# Mutating a nanobody against the helical face of an acyl carrier protein

The surface this nanobody covered was a mostly helical face of an acyl carrier protein from Pseudomonadota, where exposed hydrophobic side chains lay among polar and often acidic ones.

Target sequence: MTNEEQSRTDIRRFVLEDLLLNDAASMPKDDESFLDTGTIDSTGVLEIVMFLEQSYKFKVLDRELVPENLDSIDRLVDFVKRKTHAA

Starting nanobody: QVKLQESGGGLVQPGGSLRLSCASSVPISSLNVMGWYRQAPGKQRELVAGISITRTTLYADSVKGRFTISRDDAKNTVFLQMNSLTTEDTAVYYCNALVAARGQYYLYWGQGTQVTVSS

Predicted starting complex, target first:
């Protein structure tokens, strides 16, 4: 299993369990916006940051807290790849 | 406009304890996820602890077991209890809230409160 495949699996599990509280019918496609689909409400972005920092042991910088990095499963997988590849 | 105000910082000896408070100008139930960050001189700001509206908590590995985040919705306040402090905990501690609305992220930061751990 590649690192990207493992990250995608872990991120999908986080989205289902922590953001959706196991409501599988609400699961977005990997390219769908969390904000547009209602996967997160007004507070969900910090939960995403907490998950990333704990799971992958990197820091999310203030300037990195943007939807381009965080607002879909695909964007999170790409962000993790960039943060862990640059280390 | 969300305003966050930290208090409770100060000078403490190694092994000591402090409790930080973060008061919000709006109900913290409208902010759902809040956190504490810290920044030591010459370092990047780092997440210390976070708490969601469902009271799910997260801690940086360096503070796990020593720090406890909690929330009191009636007092409109989030707390960080810091025990067994070491000199490595010396930093400015910032309260933070993040709100996602209209396709954007809105970050709110307090002014910070200094914590100094020194003999």
């Amino acid at each position: 299993m590649t690192n990207e495949e493992q990250s995608r699996t872990d991120i999908r599990r986080f989205v289902l369990e922590d953001l959706l509280l196991n409501d599988a019918a609400s699961m977005p496609k990997d390219d769908e916006s969390f904000l547009d689909t209602g996967t997160i409400d007004s507070t969900g972005v910090l939960e995403i940051v907490m998950f990333l920092e704990q799971s992958y042991k990197f820091k999310v910088l203030d300037r990195e807290l943007v939807p381009e990095n965080l607002d879909s499963i695909d964007r999170l997988v790409d962000f993790v790849k960039r943060k862990t590849h640059a280390a | 406009q969300v305003k966050l105000q930290e208090s409770g910082g100060g000078l403490v000896q190694p092994g000591g304890s402090l409790r930080l408070s973060c008061a919000s100008s709006v109900p913290i139930s409208s902010l759902n996820v809040m956190g504490w960050y810290r920044q030591a001189p010459g370092k990047q700001r780092e997440l210390v602890a976070g708490i969601s509206i469902t009271r799910t908590t997260l801690y940086a590995d360096s503070v796990k077991g020593r720090f406890t985040i909690s929330r009191d919705d009636a007092k409109n306040t989030v707390f960080l209890q810091m025990n067994s402090l070491t000199t490595e905990d010396t930093a400015v501690y910032y309260c933070n809230a993040l709100v996602a609305a209209r396709g954007q992220y809105y970050l709110y930061w307090g002014q910070g409160t200094q914590v100094t751990v020194s003999s």

Numbering runs sequentially along each chain rather than by an antibody scheme, and every mutation is in the binder. All structures and binding effects were computed, and none was measured.

In the starting model, the binder's CDR3 lay across target Leu35, Ser42, Val45, Leu65, Val66, Pro67 and Leu70. CDR1 met target Thr43 and Leu46, while the framework formed salt bridges with target Lys59 and Asp62.

## CDR2, CDR3 and the hydrophobic patch

The first variant was p.Leu58Val + p.Tyr105Met. Leu58 in CDR2 had rested on target Met50, and Tyr105 in CDR3 had covered target Val45, Leu65, Val66, Pro67 and Leu70. In this model, the pair appeared to leave the binder far worse at binding the target. No reliable pose emerged, so there were no new contacts to read. Shrinking both side chains may have removed too much nonpolar surface, and the starting design remained the running best.

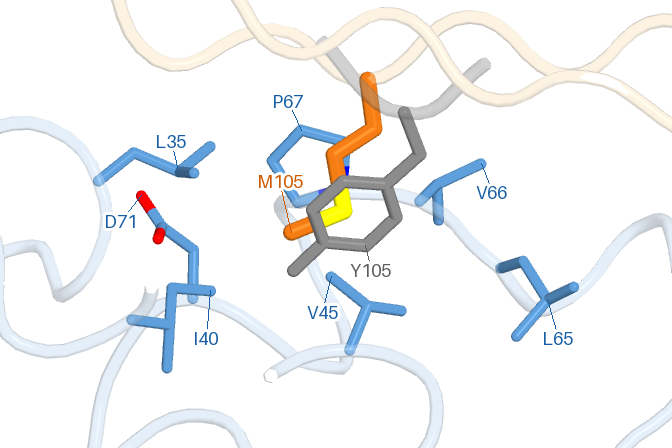
Close-up of p.Tyr105Met near target Val45, Leu65, Val66 and Pro67, with the old side chain gray, the new one orange and target residues blue. These views use one predicted model apiece and draw its polar contacts as dashes; some don't hold up in repeat predictions, and the text doesn't count them.

Next came p.Leu98Phe + p.Ala101Ser, both in CDR3. Leu98 had touched target Val45, while Ala101 had no consistent partner. The pair rendered the binder more potent in the prediction and became the running best. Phe98 reached target Ser42, Val45, Leu46 and Leu65, whereas Ser101 found no steady contact. Binder Leu107 also picked up target Asp62, although the binder lost its salt bridge to target Lys59 and Leu58's contact with target Met50. The larger ring probably filled the hydrophobic patch better, though it was not tested alone.

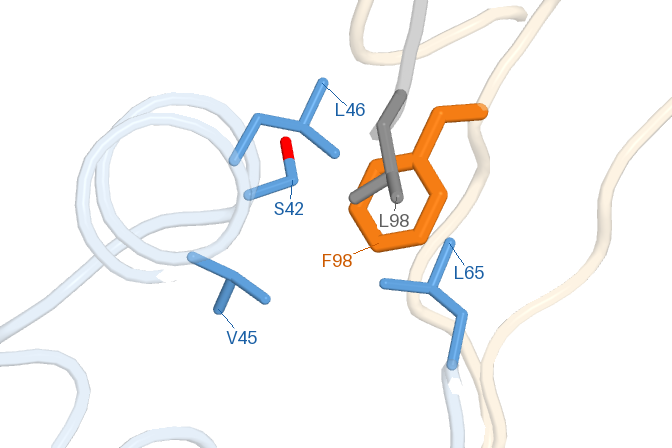
p.Leu98Phe beside target Ser42, Val45, Leu46 and Leu65.

In p.Ser52Asn + p.Tyr105Leu, the CDR2 serine had only grazed target Thr43, while the tyrosine had covered its patch, now including target Leu35. With this variant adopted, the binder was predicted to bind far more loosely. The model could not place it with confidence. Leucine may have been a poor substitute for a broad, flat ring, but Asn52 could also have contributed.

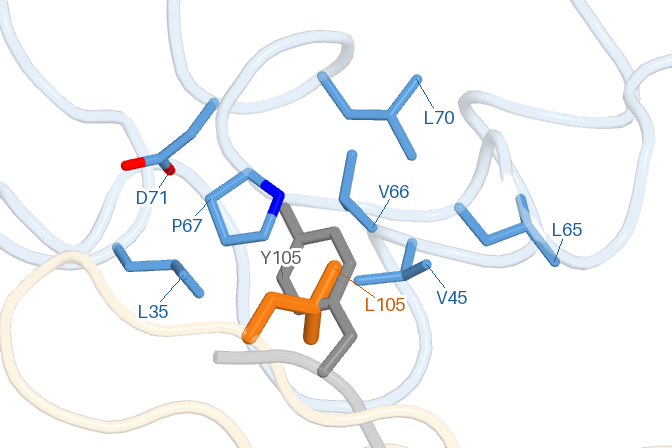
p.Tyr105Leu near target Leu35, Val45, Leu65, Val66, Pro67 and Leu70.

## CDR3 and the rim around target Asp36

The variant p.Arg102Ser + p.Gly103Lys changed adjacent CDR3 residues. Arg102 had no stable contact, and Gly103 had brushed target Leu35 and Pro67. We'd expect its binding to be stronger than the running best's, and both mutations were carried forward. Ser102 hydrogen-bonded to target Asp36, while Lys103 only skimmed target Pro67. A short hydroxyl side chain plausibly suited this carboxylate better than a long, mobile arginine, though the lysine's positive charge may also have helped near an acidic surface.

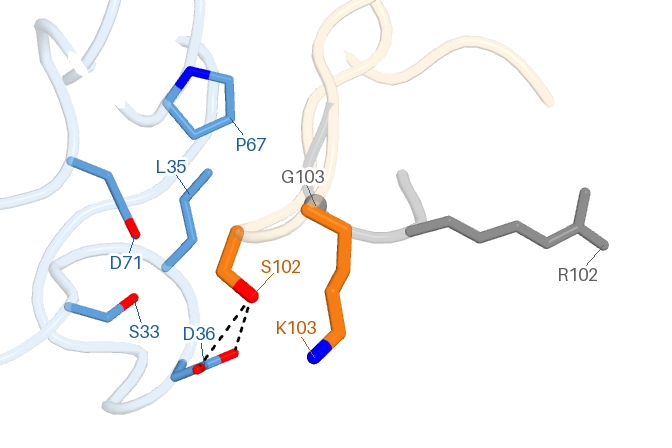
p.Arg102Ser + p.Gly103Lys near target Leu35, Asp36 and Pro67, with the old binder laid onto the new pose.

Then p.Tyr59Phe + p.Ser102Asp altered a CDR2 tyrosine at the edge of target Met50 and the serine bonded to target Asp36. The predicted interaction was essentially unaffected, so the running best stayed. Phe59 remained peripheral, and Asp102 sat against target Asp36, bringing like charges together in place of the hydrogen bond. The contacts did not explain why this was tolerated.

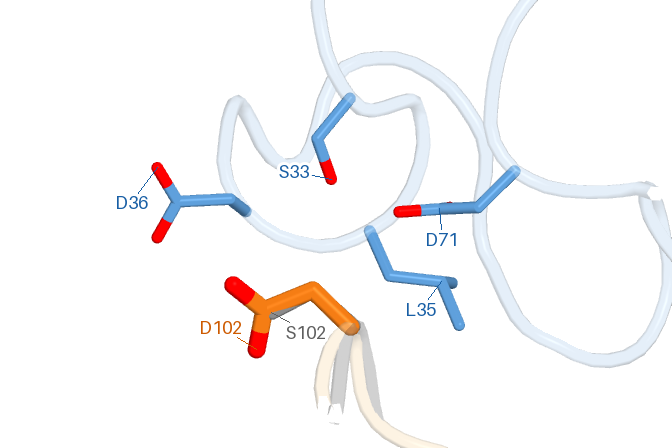
p.Ser102Asp near target Ser33, Leu35 and Asp36.

## The patch around target Pro67

The pair p.Leu58Val + p.Tyr105Met was tried again on the current background. Leu58 now lay against target Thr43 and Glu47, and Tyr105 still spanned its patch. The computed verdict was a loss. Val58 kept the same partners, but Met105 no longer reached target Leu35 or Val45, and binder Phe98 lost target Leu65. Thinner packing was a possible cause, though either mutation could have been responsible.

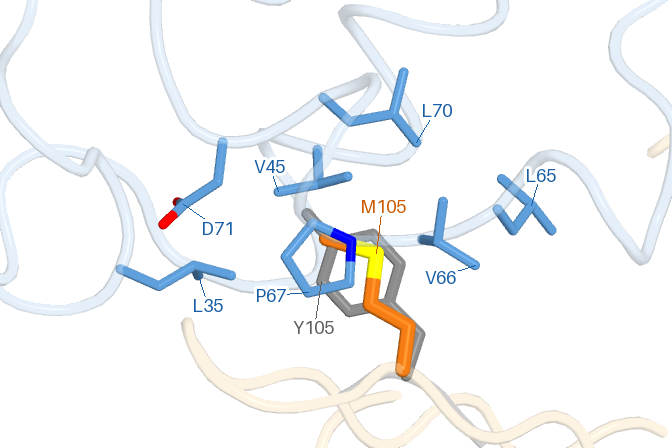
p.Tyr105Met among target Leu35, Val45, Leu65, Val66, Pro67 and Leu70.

In p.Gln104Met + p.Tyr105Leu, a CDR3 glutamine with only a glancing contact to target Pro67 changed along with the patch-covering tyrosine. In the model, this appeared to leave the binder far worse at binding, and no trustworthy pose was found. Leu105 had now accompanied a large drop with different partner mutations, which made it the likelier cause.

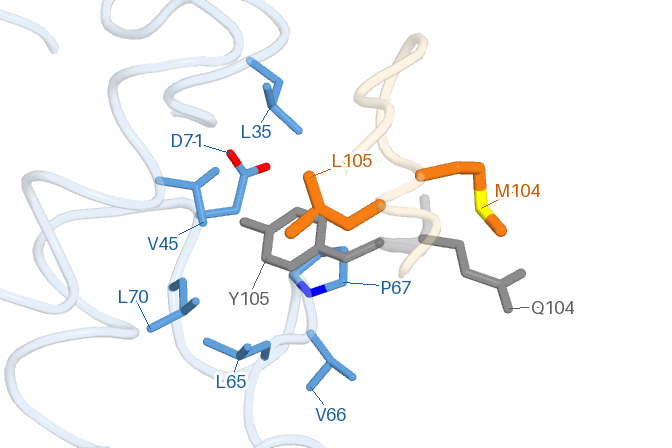
p.Gln104Met + p.Tyr105Leu near target Leu65, Val66, Pro67 and Leu70.

## CDR1, CDR2 and the stretch around target Ser42

The variant p.Asn32Asp + p.Thr56Arg involved CDR1 and CDR2. Asn32 had hydrogen-bonded to and leaned on target Ser42, while Thr56 had scarcely reached target Thr43. The pair rendered the binder more potent by prediction and became the running best. Asp32 preserved the interactions with target Ser42. Arg56 formed a salt bridge with target Asp41 and lay against target Thr43. A long cationic side chain reaching a previously unpaired acid was the likeliest explanation, although Asp32 may have shared the credit.

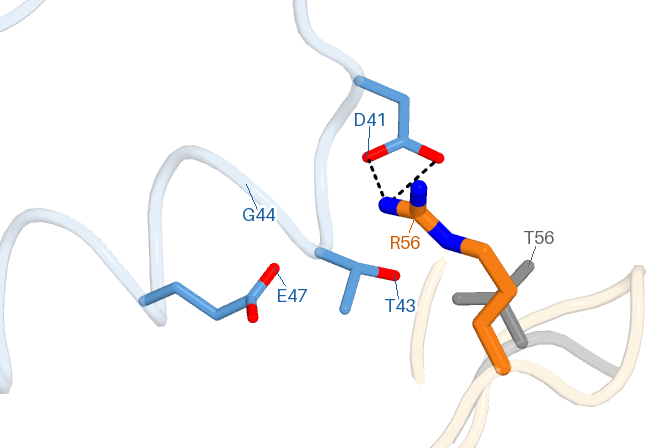
p.Thr56Arg near target Asp41, Thr43, Gly44 and Glu47.

With p.Ser30Asn + p.Tyr105Met, a CDR1 serine lacking any steady contact changed alongside the tyrosine on the hydrophobic patch. Once these were adopted, the binder was predicted to bind about as before, and neither was kept. Asn30 also found no partner. Met105 again gave up target Leu35 and Val45, and binder Phe98 lost target Leu65, but framework Trp109 gained packing and a hydrogen bond with target Asp62. That may have compensated. The result also cast suspicion on Val58 in the earlier losses, though the backgrounds differed.

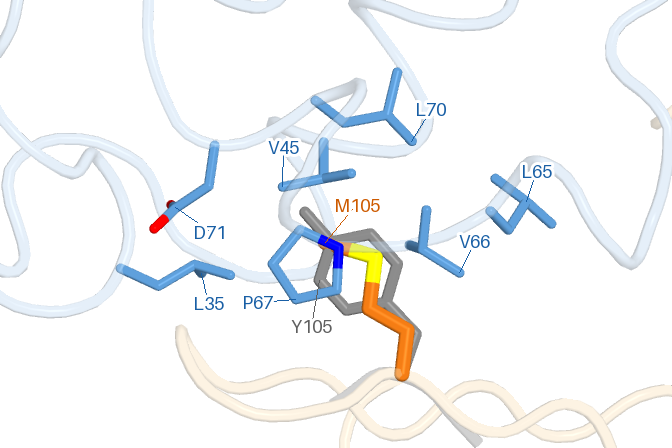
p.Tyr105Met near target Leu35, Val45, Leu65 and Pro67.

Next was p.Val33Tyr + p.Ala100Ser. Val33 in CDR1 had nestled against target Ser42, Thr43 and Leu46, while Ala100 in CDR3 had lightly touched target Leu35 and Ser42. We'd expect binding far weaker than the running best's. Tyr33 held only target Leu46, and Ser100 stayed marginal. Binder Asp32 lost its packing on target Ser42, Phe98 lost target Leu65, and Ser102 lost its hydrogen bond. New contacts from binder Lys103 to target Asp36 and Trp109 to target Asp62 did not make up for this. The tyrosine was probably too bulky for the site and displaced its neighbours.

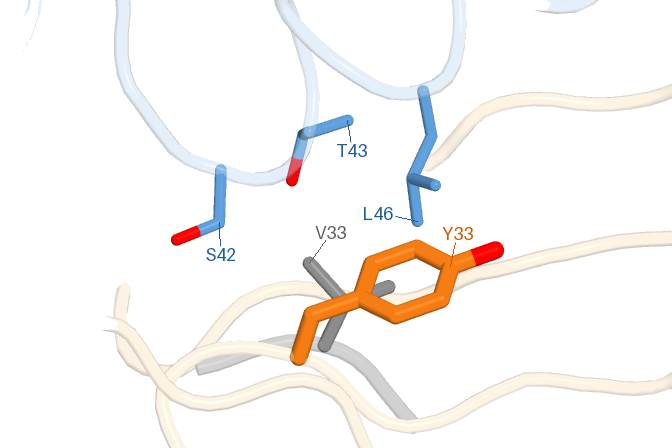
p.Val33Tyr beside target Ser42, Thr43 and Leu46.

## The flanks and centre of CDR3

The variant p.Ile28Leu + p.Leu107Met changed a CDR1 residue with no regular partner and a CDR3 leucine resting on target Asp62 and Leu65. The modelled interaction was largely unaffected, and the running best stood. Leu28 made no steady contact, Met107 retained only target Leu65, and binder Tyr105 slipped off target Leu35. A similarly sized nonpolar side chain seemed sufficient at 107.

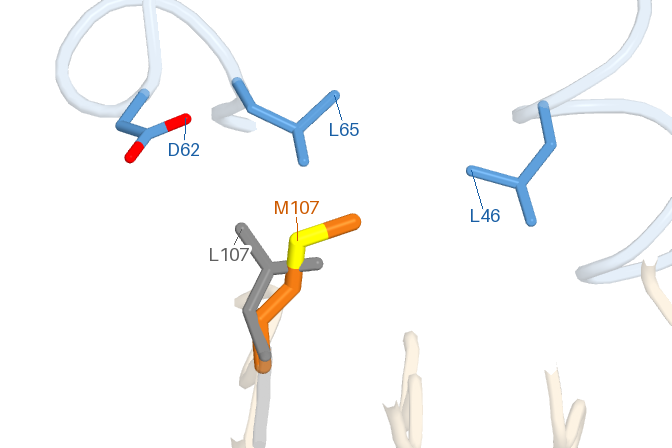
p.Leu107Met near target Leu46, Asp62 and Leu65.

In p.Ser101Gly + p.Ser102Ile, Ser101 had been skimming target Leu35 and Pro67, and Ser102 had been bonded to target Asp36. The predicted verdict was a loss. Gly101 kept the same faint contacts, Ile102 merely brushed target Asp36 and Pro67, and binder Ala100 settled onto target Ser42. Isoleucine's side chain cannot hydrogen-bond, but Asp102 had given up that bond without evident cost. Nonpolar bulk beside the acid, or a loop loosened by glycine, was therefore a more plausible cause.

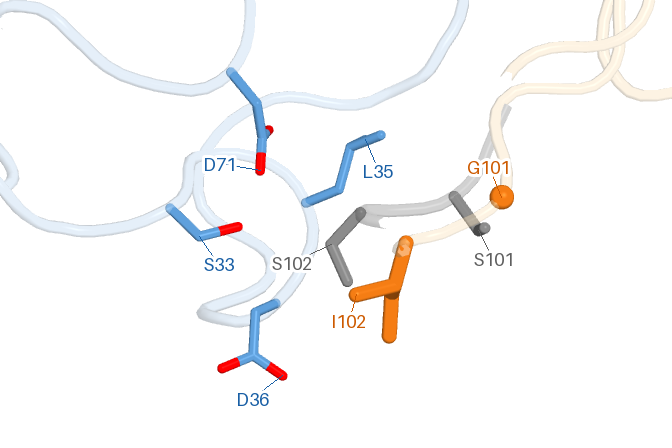
p.Ser101Gly + p.Ser102Ile near target Ser33, Leu35 and Asp36.

Then p.Phe98Val + p.Ser101Lys replaced the ring lying on target Ser42, Val45, Leu46 and Leu65, plus the serine near target Leu35 and Pro67. In this model, the pair appeared to leave the binder far worse at binding. Val98 hardly reached target Val45, and Lys101 had no lasting contact. Binder Val33, Leu58 and Ser102 each lost an interaction, while new ones arose with target Thr43, Lys59 and Asp62. Valine probably left the patch underfilled, consistent with the earlier gain on enlarging residue 98.

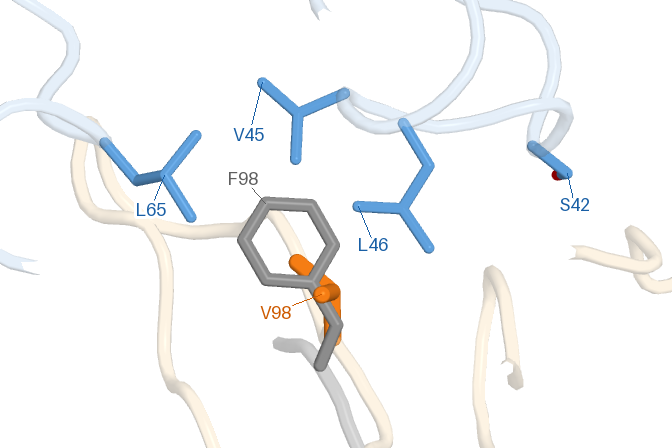
p.Phe98Val beside target Ser42, Val45, Leu46 and Leu65.

## Binder position 105 and the interface edges

The variant p.Gln104Val + p.Tyr105Met changed the glutamine bordering target Pro67 and the tyrosine stretching from target Leu35 to Leu70. It rendered the binder neither more nor less potent in the prediction and was not kept. Val104 stayed peripheral, while Met105 held all the tyrosine's partners except target Leu35. Binder Phe98 lost target Leu65, and Trp109 hydrogen-bonded to target Asp62. Flexible methionine could apparently cover enough of the patch on this background.

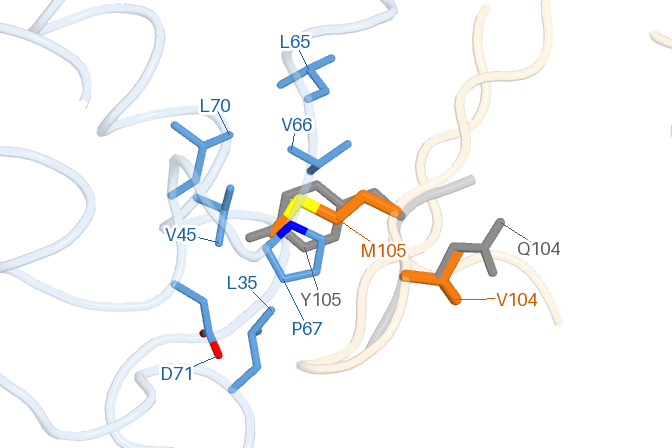
p.Gln104Val + p.Tyr105Met near target Val45, Leu65, Val66, Pro67 and Leu70.

In p.Arg56Lys + p.Tyr105Leu, the arginine had engaged target Asp41 and Thr43, and the tyrosine had covered the same patch. With these adopted, the binder was predicted to bind far more loosely. Lys56 preserved the arginine's contacts, but Leu105 reached only target Leu65, Val66 and Pro67. Binder Phe98 lost target Leu65, while Ala100 gained target Ser42 and Trp109 bonded to target Asp62. Leucine, shorter than methionine and branched, probably could not span the patch, though a cost from lysine was not excluded.

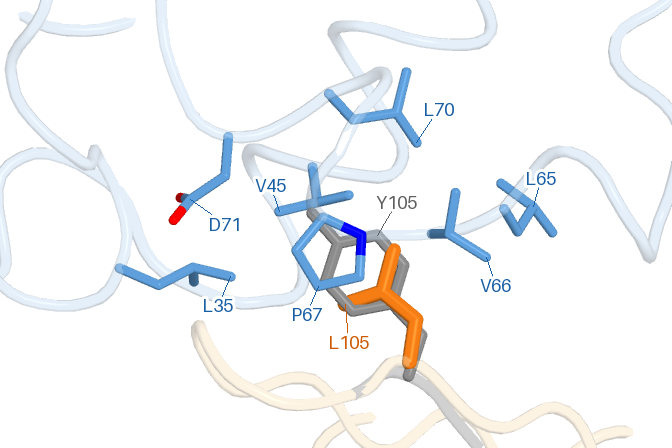
p.Tyr105Leu among target Leu35, Val45, Leu65, Val66, Pro67 and Leu70.

The pair p.Ser101Gly + p.Tyr105Phe removed the side chain skirting target Leu35 and Pro67 and the hydroxyl of the ring on the patch. We'd expect weaker binding than the running best's. Phe105 kept every partner and Gly101 remained marginal, but binder Ser102 lost its bond to target Asp36, even as Trp109 gained one to target Asp62. Both Gly101 variants had lost ground, suggesting added loop flexibility, although the tyrosine hydroxyl might also have mattered.

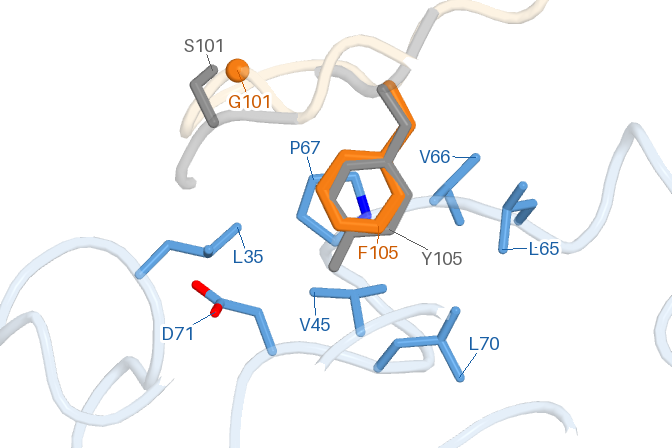
p.Ser101Gly + p.Tyr105Phe near target Leu35, Val45, Pro67 and Asp71.

The variant p.Tyr59Thr + p.Gln104Glu changed residues that had only grazed target Met50 and Pro67, respectively. The computed interaction was about the same, and the running best was retained. Thr59 and Glu104 made equally light contacts, so both positions probably lay too far out for size or charge to matter much.

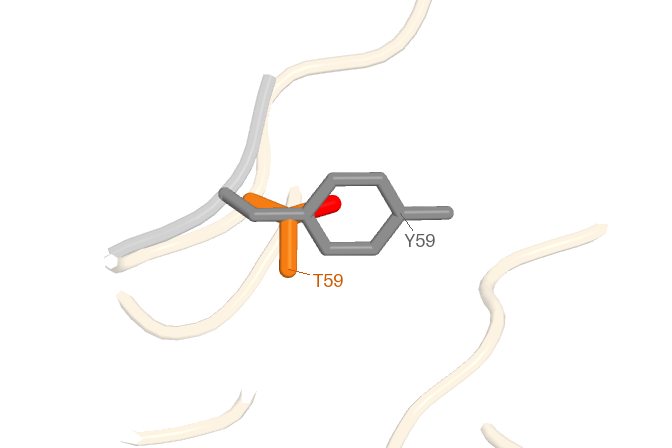
p.Tyr59Thr, with no target residue close enough to be drawn.

## What this target wants from a binder

The best design overall carried p.Asn32Asp + p.Thr56Arg + p.Leu98Phe + p.Ala101Ser + p.Arg102Ser + p.Gly103Lys. It was predicted to bind far better than the start, with a confidently modelled interface.

Final nanobody: QVKLQESGGGLVQPGGSLRLSCASSVPISSLDVMGWYRQAPGKQRELVAGISITRRTLYADSVKGRFTISRDDAKNTVFLQMNSLTTEDTAVYYCNAFVASSKQYYLYWGQGTQVTVSS

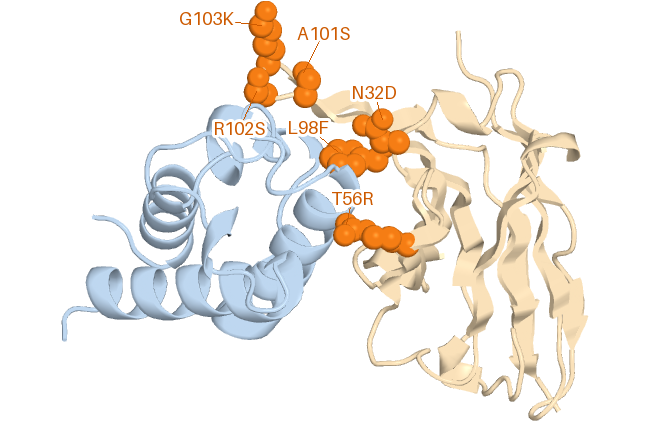
The whole final complex, with the target pale blue, the binder pale orange and the side chains that differ from the start as orange spheres.

The predictions favored broad hydrophobic coverage from CDR3, with binder Phe98 over target Val45, Leu46 and Leu65, and Tyr105 reaching from target Leu35 to Leu70. Methionine at 105 was tolerated in some later variants. Around this core, they favored a compact Val33, Leu58 against target Thr43 and Glu47, and a nonpolar residue at 107.

At the rim, they favored binder Arg56 paired with target Asp41, a hydrogen-bonding residue at 32 for target Ser42, and a small polar residue at 102 near target Asp36. Framework Arg45 supplied a salt bridge to target Asp62 and Leu47 covered target Met50, but neither was varied. Binder positions 28, 30, 59 and 104 appeared permissive.

Since mutations always came in pairs, individual effects remained inferences. With that caveat, the predictions favored avoiding leucine at binder position 105, a small side chain at 98, a bulky ring at 33, valine at 58, glycine at 101 and isoleucine at 102.